What a DUF3283 family protein asks of a small helical binder

What is the target? It is a DUF3283 family protein from the bacterium Vibrio pectenicida, and the sequence used here may be one domain of it. The binder is a minibinder of 83 residues, built from helices.

Target sequence: MSINLSTLPAKEKNKIEFDKQASFLVWKMRESKTGSEGIAQCAEKIRDPDERNAFLESVAKYKRTMGVA

Starting binder sequence: SNLNITVDYIFEGLRKLFKKIIPPETADSIIERLKNIGVGGISDSFIDQLFKIVEEKKDKLTEEEVDDLKQDLFMLKILKEEQ

Computed backbone of the complex, before any changes:
């Protein structure tokens, strides 16, 4: 049974997008493609403090699971 | 639960972007197959096949769209392993 995505608040959709971006940015760091500047650049663009904090929490989570300092 | 919402969001994002690079009916069929299997049952080889399609067809997409597709597929790998 599928969830009706049309009723999902925009803030929750944004947090999912930022979780995706966080995982990809950390993966790129692990593969030696970027340093931390990509993460800082993405965080600067997120104006909502709750969304920005969710992004940074996601980054910290993926750093732990992928073994990135 | 946040997991079900996230998975559905990823599947619909994949559907939208795959429709730009493969026949829409095929894209719909892949997504319905993924939904029926569930994220925990998706094989690594199937996800890798989807990555290969993205690489083969990336000239039909912007760099942003390619990145978004790769992010979605990578997120499936992560969510599947968390099961």
């Amino acid at each position: 049974m599928s969830i009706n995505l049309s009723t999902l608040p925009a803030k929750e959709k944004n947090k999912i997008e930022f979780d995706k971006q966080a995982s990809f940015l950390v993966w790129k760091m692990r593969e030696s493609k970027t340093g931390s500047e990509g993460i800082a650049q993405c965080a600067e663009k997120i104006r909502d403090p709750d969304e920005r904090n969710a992004f940074l929490e996601s980054v910290a989570k993926y750093k732990r699971t992928m073994g990135v300092a | 639960s946040n997991l079900n919402i996230t998975v559905d969001y990823i599947f619909e994002g994949l559907r939208k972007l795959f429709k730009k690079i493969i026949p829409p009916e095929t894209a719909d069929s892949i997504i319905e197959r993924l939904k029926n299997i569930g994220v925990g049952g998706i094989s690594d080889s199937f996800i890798d096949q989807l990555f290969k399609i993205v690489e083969e067809k990336k000239d039909k997409l912007t760099e942003e769209e390619v990145d978004d597709l790769k992010q979605d597929l990578f997120m499936l790998k992560i969510l599947k392993e968390e099961q």

How is binding judged? Every structure and every outcome below is computed, read from modelled complexes and the scores of their interfaces, and none of it is measured.

Where does the starting binder sit? Its first and fourth helices do most of the work. On the target, the first helix meets Ile3, Leu5 and Leu8 near the start of the chain, then Lys13, Ile16 and Glu17. The fourth helix lies along Lys20, Ser23, Phe24 and Trp27, and reaches Tyr62 and Met66. The site is therefore a mix of greasy patches and charged side chains. Each variant below changes the working design, meaning the best one so far.

I'd welcome your opinion on whether K35Q + I78V pushes the predicted affinity of the binder up or down. In the starting binder, Lys35 on the second helix hydrogen-bonds to the target's Ser2, and Ile78 on the fourth helix rests against the target's Tyr62 and Met66.

Neither direction, it seems. Gln35 has no lasting contact with the target, and Val78 keeps Tyr62 but loses Met66. The likely reading is that neither lost contact matters much, since valine is still greasy enough for Tyr62. The working design stays as it was.

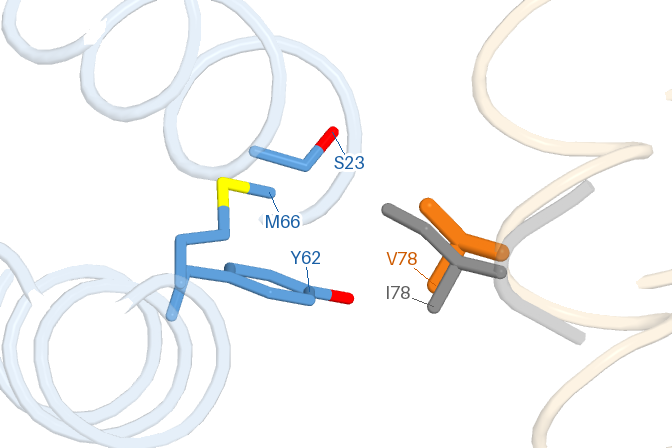
Close-up of I78V, with the old side chain in gray, the new one in orange and the target's Ser23, Tyr62 and Met66 in blue. In every panel, a dashed line is a polar contact in that particular model; only those that persist from model to model count as bonds in the text.

Predict the direction in which T6N + R33D shifts affinity for the target. The binder's Thr6, on the first helix, only brushes the target's Ile16, while Arg33, on the second, has no lasting contact with the target.

Downward; affinity likely drops, and by a lot. The model no longer settles on a placement it trusts, so no new contacts can be read. The old contacts don't explain so large a fall, and the two replacements can't be told apart. The working design is kept.

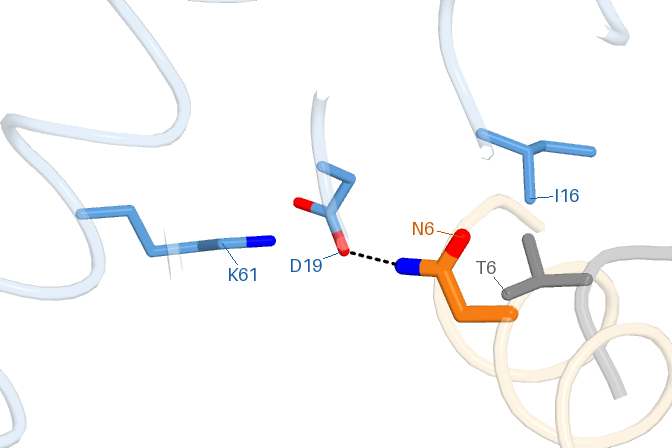
Close-up of T6N, with the target's Ile16, Asp19 and Lys61 drawn.

True or false: the Y9K + I78P variant would outperform the working design in predicted binding. Tyr9 on the binder's first helix lies against the target's Lys13, Ile16 and Glu17 and hydrogen-bonds to Glu17. Ile78 covers Tyr62 and Met66.

False, it would underperform, by a wide margin. The predicted complex loses any dependable arrangement. Proline tends to disrupt a helix, which may be the trouble at position 78, but Y9K also gives up an aromatic ring, so the blame can't be divided. The working design is unchanged.

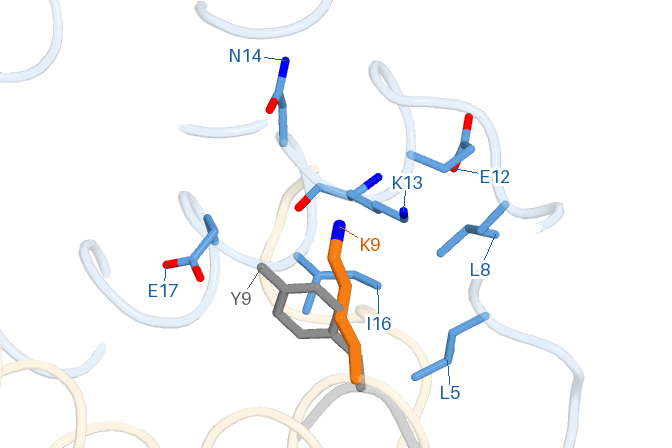
Close-up of Y9K laid onto the earlier design's pose, with the target's Leu5, Leu8, Glu12, Lys13, Asn14, Ile16 and Glu17 drawn.

Does D8G + I10V push the predicted affinity up or down, in your opinion? The side chain of the binder's Asp8 hydrogen-bonds to the backbone of the target's Ile3 and also lies against that residue. Ile10 rests on the target's Lys20.

Down, and steeply. No trustworthy placement comes out of the model. Glycine has no side chain, so it can't make the contacts Asp8 made, and that probably contributes; the share due to I10V is unknown. The variant is dropped.

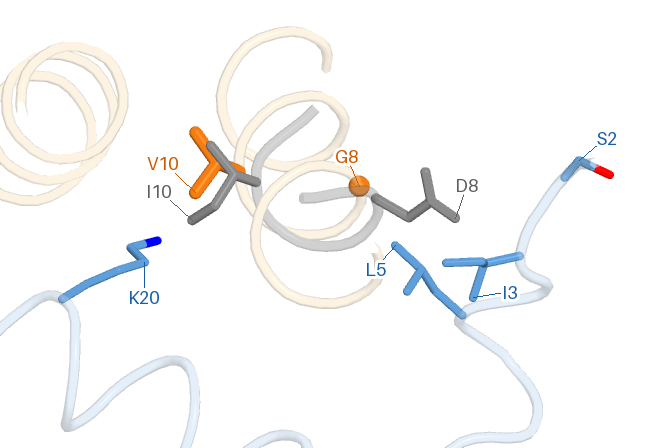
Close-up of D8G and I10V, with the target's Ser2, Ile3, Leu5 and Lys20 drawn.

Predict the direction in which K35R + Q71L shifts affinity. Lys35 hydrogen-bonds to the target's Ser2, and Gln71, on the binder's fourth helix, lies against the target's Phe24.

Downward; affinity likely drops sharply, with the binder's position on the target left unsettled. The contacts give no clear reason. Arginine keeps lysine's positive charge, and leucine should be at ease beside a phenylalanine. The working design carries on without these replacements.

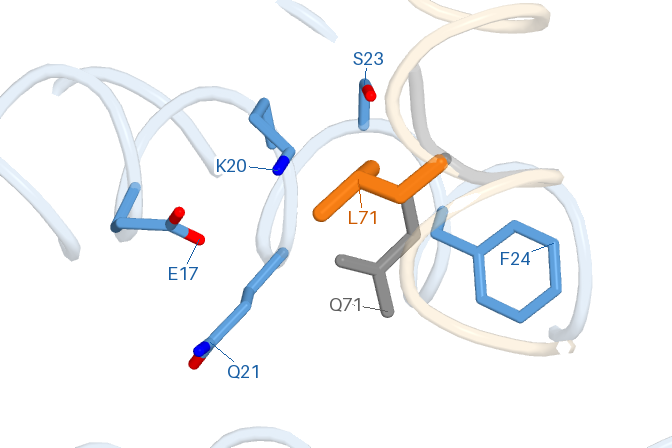
Close-up of Q71L laid onto the earlier design's pose, with the target's Glu17, Lys20, Gln21, Ser23 and Phe24 drawn.

True or false: the I10F + F74Y variant would beat the working design in predicted binding. Ile10 rests on the target's Lys20, and Phe74, on the fourth helix, fills in against the target's Ser23, Trp27 and Met66.

False, it would underperform, and badly. The modelled complex can't be relied on for contacts. One possible reason is that tyrosine adds a polar hydroxyl where Phe74 met mostly greasy neighbors, but the larger ring at position 10 could matter just as much. Neither replacement is carried forward.

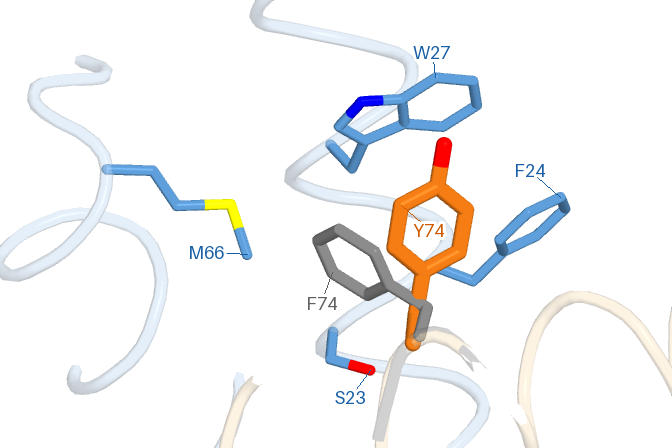
Close-up of F74Y laid onto the earlier design's pose, with the target's Ser23, Phe24, Trp27 and Met66 drawn.

Now four replacements on the fourth helix: would D68E + K70E + Q71N + I78L move the predicted affinity up or down? Asp68 forms a salt bridge with the target's Lys20, though it also sits near the like-charged Glu17. Lys70 has no lasting contact, Gln71 touches Phe24, and Ile78 covers Tyr62 and Met66.

Down, by a large amount. The prediction offers no firm pose. D68E and K70E together make the binder more negative, which may not suit a surface that includes Glu17, yet with four changes at once no single one can be held responsible. The working design remains the starting binder.

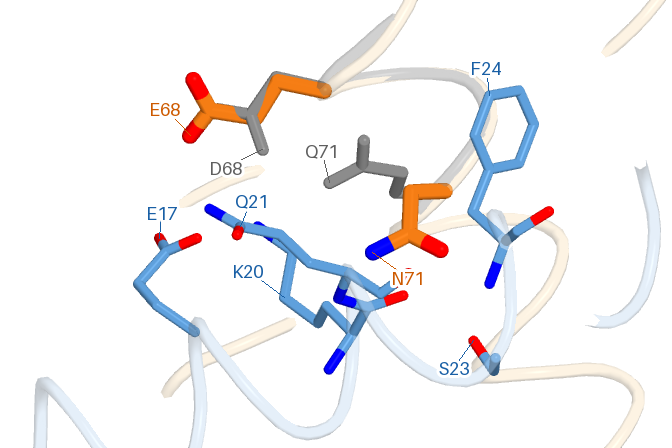
Close-up of Q71N and D68E laid onto the earlier design's pose, with the target's Glu17, Lys20, Gln21, Ser23 and Phe24 drawn.

Predict the direction in which I5V + I78M shifts affinity. The binder's Ile5, at the start of the first helix, rests on the target's Ile3 and Leu8, and Ile78 touches Tyr62 and Met66.

Neither direction; affinity likely unchanged. Val5 keeps both Ile3 and Leu8, while Met78 keeps Met66 and lets go of Tyr62. Swapping one greasy side chain for another seems to be tolerated at both places. With no gain, the variant is not adopted.

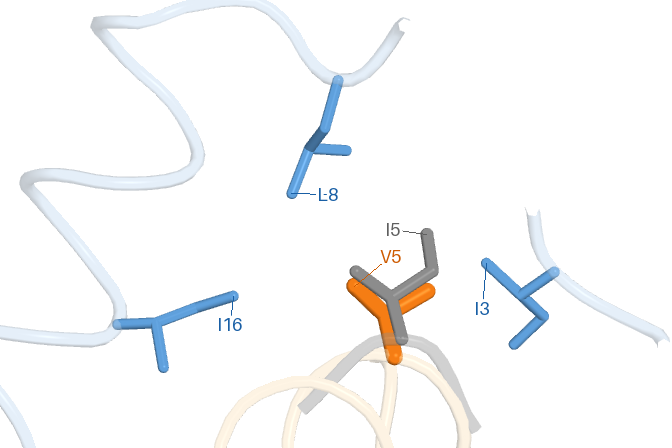
Close-up of I5V, with the target's Ile3, Leu8 and Ile16 drawn.

True or false: the D8E + M75Y variant would outperform the working design in predicted binding. Asp8 holds the backbone of the target's Ile3 through its side chain, and Met75, on the fourth helix, lies against Lys20.

True, it would outperform it, by a large margin. Tyr75 keeps Lys20, adds contact with the target's Asp19 and hydrogen-bonds to it. Glu8 touches Ile3 and Leu5, without the old hydrogen bond. Ile10 loses Lys20, and Phe74 loses Met66. The new polar contact with Asp19 is a likely source of the gain, though D8E came along with it. This variant becomes the working design.

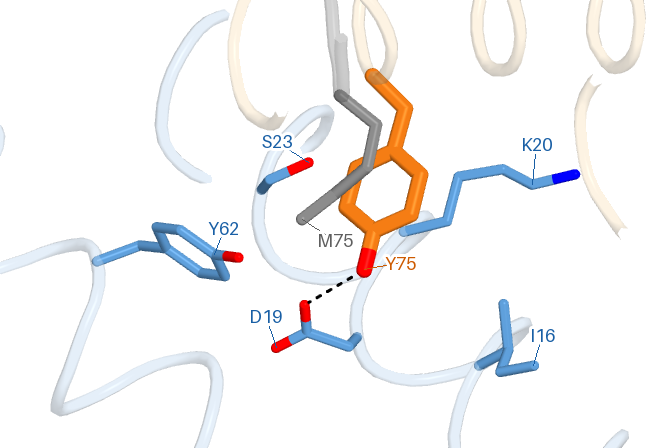
Close-up of M75Y, with the target's Ile16, Asp19, Lys20, Ser23 and Tyr62 drawn.

What about L3F + I53L, on the first and third helices: predicted affinity up or down? Neither Leu3 nor Ile53 has a lasting contact with the target.

Up, plainly though not hugely. Phe3 and Leu53 don't touch the target either. The one new contact is elsewhere, where the binder's Ile78 now reaches the target's Ser23. Any benefit is presumably indirect, and the contacts don't show how it arises. Both replacements join the working design.

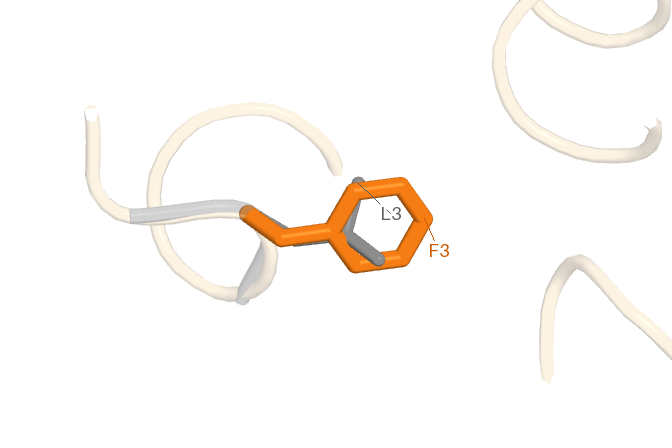
Close-up of L3F, where no target residue is close enough to be drawn.

Predict the direction in which E8R + Y9F + E12I + Q71R shifts affinity. Glu8 touches the target's Ile3 and Leu5, and Tyr9 has Lys13, Ile16 and Glu17, with its hydrogen bond to Glu17. Glu12 rests on Leu5, and Gln71 on Lys20 and Phe24.

Downward; affinity likely drops a great deal. This time the contacts can be read. Arg8 keeps only Leu5, Phe9 only Lys13, Arg71 only Phe24, and Ile12 has none. Asp68 loses its salt bridge with Lys20, along with its closeness to Glu17, and Ile78 loses Ser23; Thr6 gains Ile16. Phenylalanine lacks tyrosine's hydroxyl, which fits the missing hydrogen bond to Glu17, but the whole fall can't be pinned on it. The working design stands.

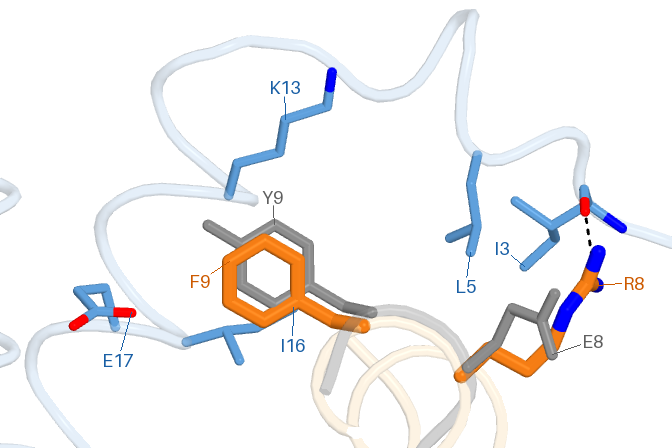
Close-up of Y9F and E8R, with the target's Ile3, Leu5, Lys13, Ile16 and Glu17 drawn.

True or false: the Y9L + E12R + D68E + Y75R variant would do better than the working design in predicted binding. Tyr9 and Glu12 hold the places just described, Asp68 pairs with Lys20, and Tyr75 touches Asp19 and Lys20 and hydrogen-bonds to Asp19.

False, it would underperform heavily. No dependable pose is left to inspect. Two tyrosines that both touch the target go at once, and losing their rings and hydroxyls probably hurts, although the other two replacements may add to it. The variant is set aside.

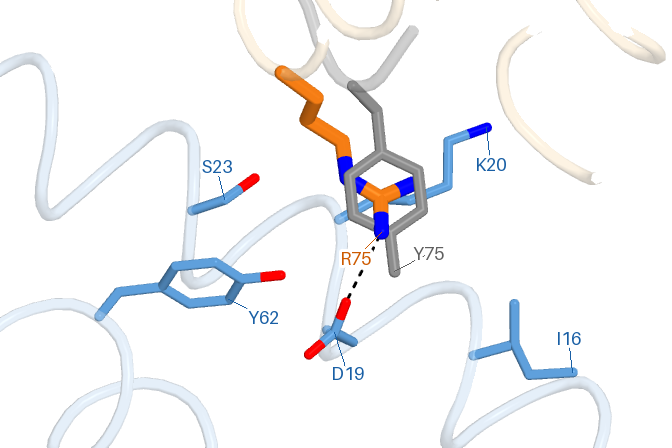
Close-up of Y75R, with the target's Ile16, Asp19, Lys20, Ser23 and Tyr62 drawn.

Would D72E + Y75A raise or lower the predicted affinity, in your view? Asp72, on the fourth helix, makes a salt bridge with the target's Lys20, next to Tyr75 with its contacts to Asp19 and Lys20.

Lower it, by a lot. The model can't place the binder with any assurance. Alanine is far smaller than tyrosine and can't hydrogen-bond through its side chain, a likely handicap. Glutamate keeps the negative charge, but its effect isn't isolated. The working design holds.

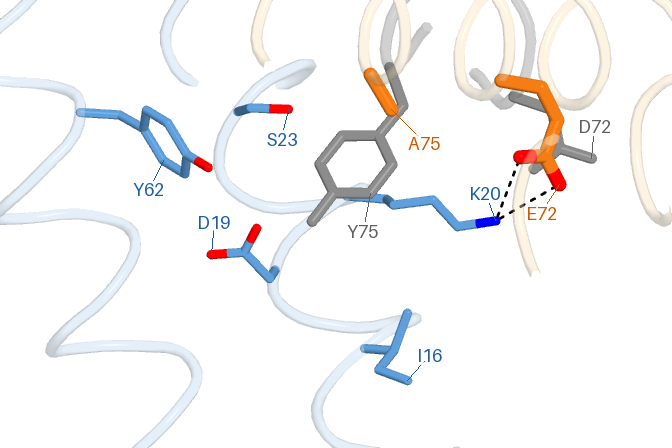
Close-up of Y75A and D72E, with the target's Ile16, Asp19, Lys20, Ser23 and Tyr62 drawn.

Predict the direction in which E12K + Y75V shifts affinity. Glu12 rests on the target's Leu5, and Tyr75 again has Asp19 and Lys20.

Downward; affinity likely drops far. Once more the predicted placement is too uncertain to read. Valine has neither the ring nor the hydroxyl of Tyr75, which may be part of the cause, while E12K reverses a charge at the same time. Neither replacement is kept.

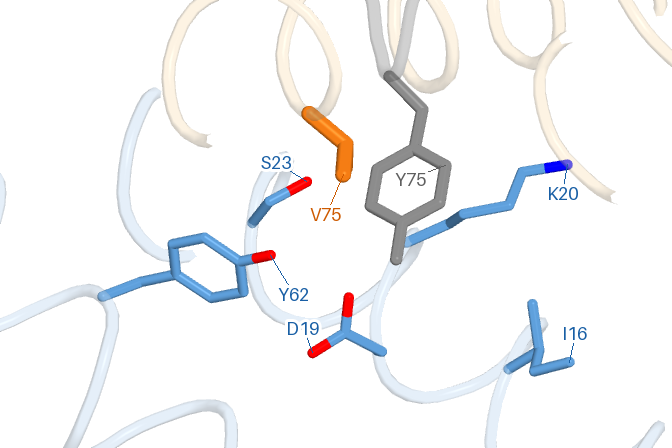
Close-up of Y75V, with the target's Ile16, Asp19, Lys20, Ser23 and Tyr62 drawn.

True or false: the K16G + D68N + Q71L + I78V variant would outperform the working design in predicted binding. Lys16, on the first helix, has no lasting contact. Asp68 pairs with Lys20 but sits near Glu17, Gln71 lies on Lys20 and Phe24, and Ile78 on Ser23 and Tyr62.

True, it would outperform it, by a plain margin. Asn68 and Gly16 have no lasting contact, while Leu71 and Val78 keep the neighbors of the residues they replace. The binder's Glu82, on the fourth helix, now forms a salt bridge with the target's Lys61 and a hydrogen bond to Tyr62, though it lies near the like-charged Asp19. Those new polar contacts may explain the gain, but which replacement brings them is unclear. Q71L also appeared in an earlier variant that fared badly, so its company matters. All four replacements enter the working design.

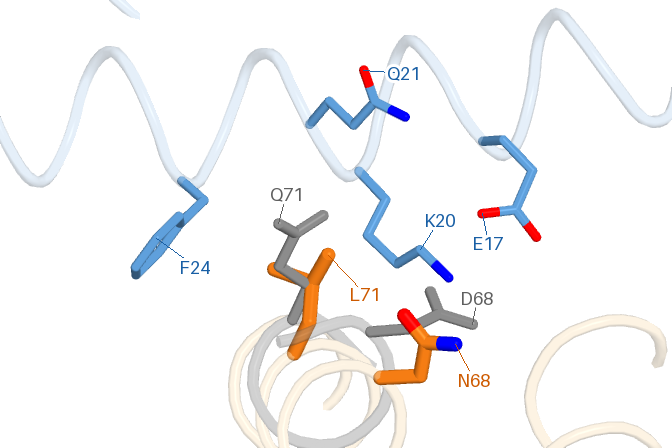
Close-up of Q71L and D68N, with the target's Glu17, Lys20, Gln21 and Phe24 drawn.

Up or down for the predicted affinity with Y9H + I10F + L71I + Y75T? Tyr9 and Tyr75 keep the contacts already described, Ile10 only grazes Ile16 and Lys20, and Leu71 lies on Lys20 and Phe24.

Down, and far. The modelled binder has no settled position. Threonine keeps a hydroxyl but loses the ring, so a hydroxyl alone may not be enough at position 75; the other three changes blur the picture. The working design is retained.

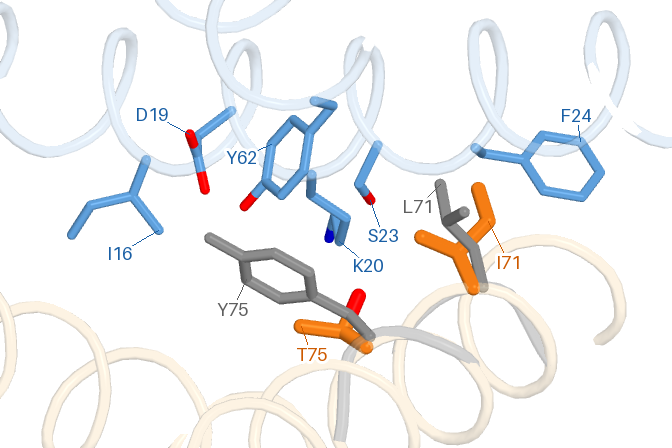
Close-up of Y75T and L71I laid onto the earlier design's pose, with the target's Ile16, Asp19, Lys20, Ser23, Phe24 and Tyr62 drawn.

Predict the direction in which I5Y + V78K shifts affinity. Ile5 rests on the target's Ile3 and Leu8, and Val78 on Ser23 and Tyr62.

Downward; affinity likely drops strongly. Tyr5 keeps Ile3 but loses Leu8. Lys78 touches Tyr62 and Met66 but not Ser23. Phe74 also loses Ser23, and Glu82 loses its salt bridge with Lys61 as well as its closeness to Asp19, while Ile10 gains Lys20. A charged lysine is probably a poor match for this largely greasy spot, though I5Y may share the blame. The working design is not altered.

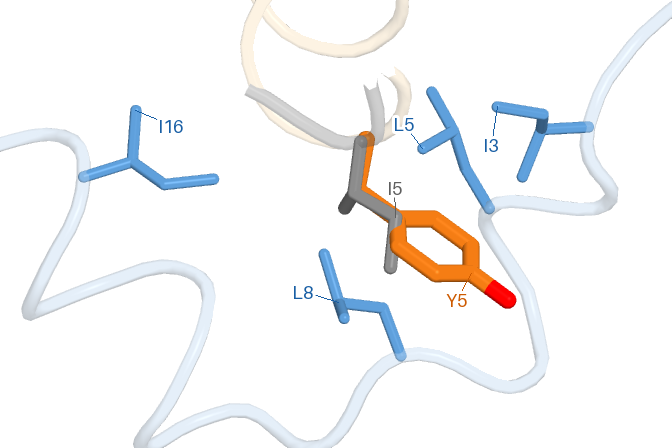
Close-up of I5Y, with the target's Ile3, Leu5, Leu8 and Ile16 drawn.

True or false: the L71E + D72S + Y75M + V78I variant would outperform the working design in predicted binding. Leu71 lies on Lys20 and Phe24, Asp72 pairs with Lys20, Tyr75 holds Asp19 and Lys20, and Val78 touches Ser23 and Tyr62.

False, it would underperform, plainly rather than drastically. Glu71 keeps its neighbors and adds Gln21, but sits near the like-charged Glu17. Ser72 has a hydrogen bond to Lys20 in place of the salt bridge, Met75 loses the hydrogen bond to Asp19, and Ile78 keeps only Tyr62. Glu82 loses all its contacts. Asn68 gains hydrogen bonds to Glu17 and Lys20, and Ile10 gains Lys20, which evidently doesn't make up the difference. Weaker charge pairing is a reasonable guess at the cause. The working design is left alone.

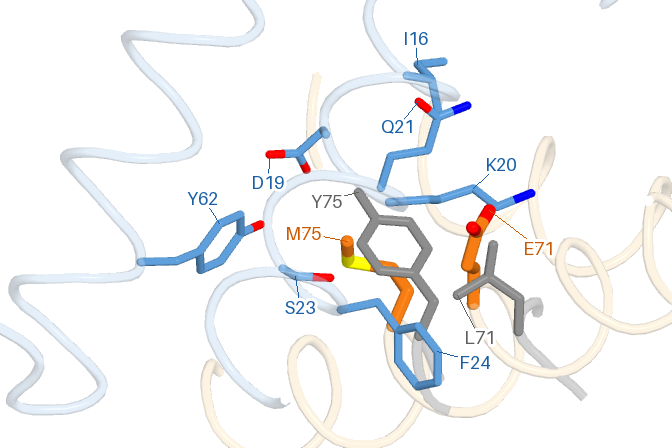
Close-up of Y75M and L71E, with the target's Ile16, Asp19, Lys20, Gln21, Ser23, Phe24 and Tyr62 drawn.

Which design is best overall? It is the one that took in K16G + D68N + Q71L + I78V, on top of D8E + M75Y and L3F + I53L. It is predicted to bind far better than the starting binder.

Final binder sequence: SNFNITVEYIFEGLRGLFKKIIPPETADSIIERLKNIGVGGISDSFIDQLFKLVEEKKDKLTEEEVDNLKLDLFYLKVLKEEQ

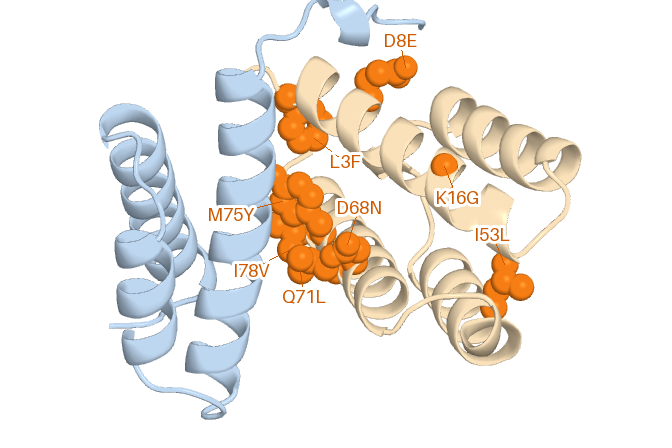
The whole final complex, with the target in pale blue, the binder in pale orange and the side chains that differ from the start as orange spheres.

So what does this target want from a binder? The predictions favor two helices with distinct jobs. On the first, position 5 wants a modest greasy side chain for the target's Ile3 and Leu8; isoleucine and valine both serve. Position 9 wants tyrosine, for Lys13, Ile16 and Glu17: every variant with lysine, phenylalanine, leucine or histidine there fares far worse, though always alongside other changes. Glutamate is the safe choice at positions 8 and 12, with the same caution.

On the fourth helix, position 75 favors tyrosine, which touches Lys20 and hydrogen-bonds to Asp19. Arginine, alanine, valine, threonine and methionine all appear in variants that lose ground. Position 72 favors aspartate, to pair with Lys20, and position 74 phenylalanine, against Ser23, Phe24 and Trp27. Position 78 suits a small greasy residue such as valine, and position 71 can take leucine for Lys20 and Phe24, though that depends on the rest of the design. Glu82 looks useful for Lys61 and Tyr62.

What is best avoided? The predictions speak against proline or lysine at position 78, against removing the tyrosines, and against adding negative charge near Glu17. Because most replacements were tried together, these are leanings rather than rules, and only experiment can show whether any of these designs binds.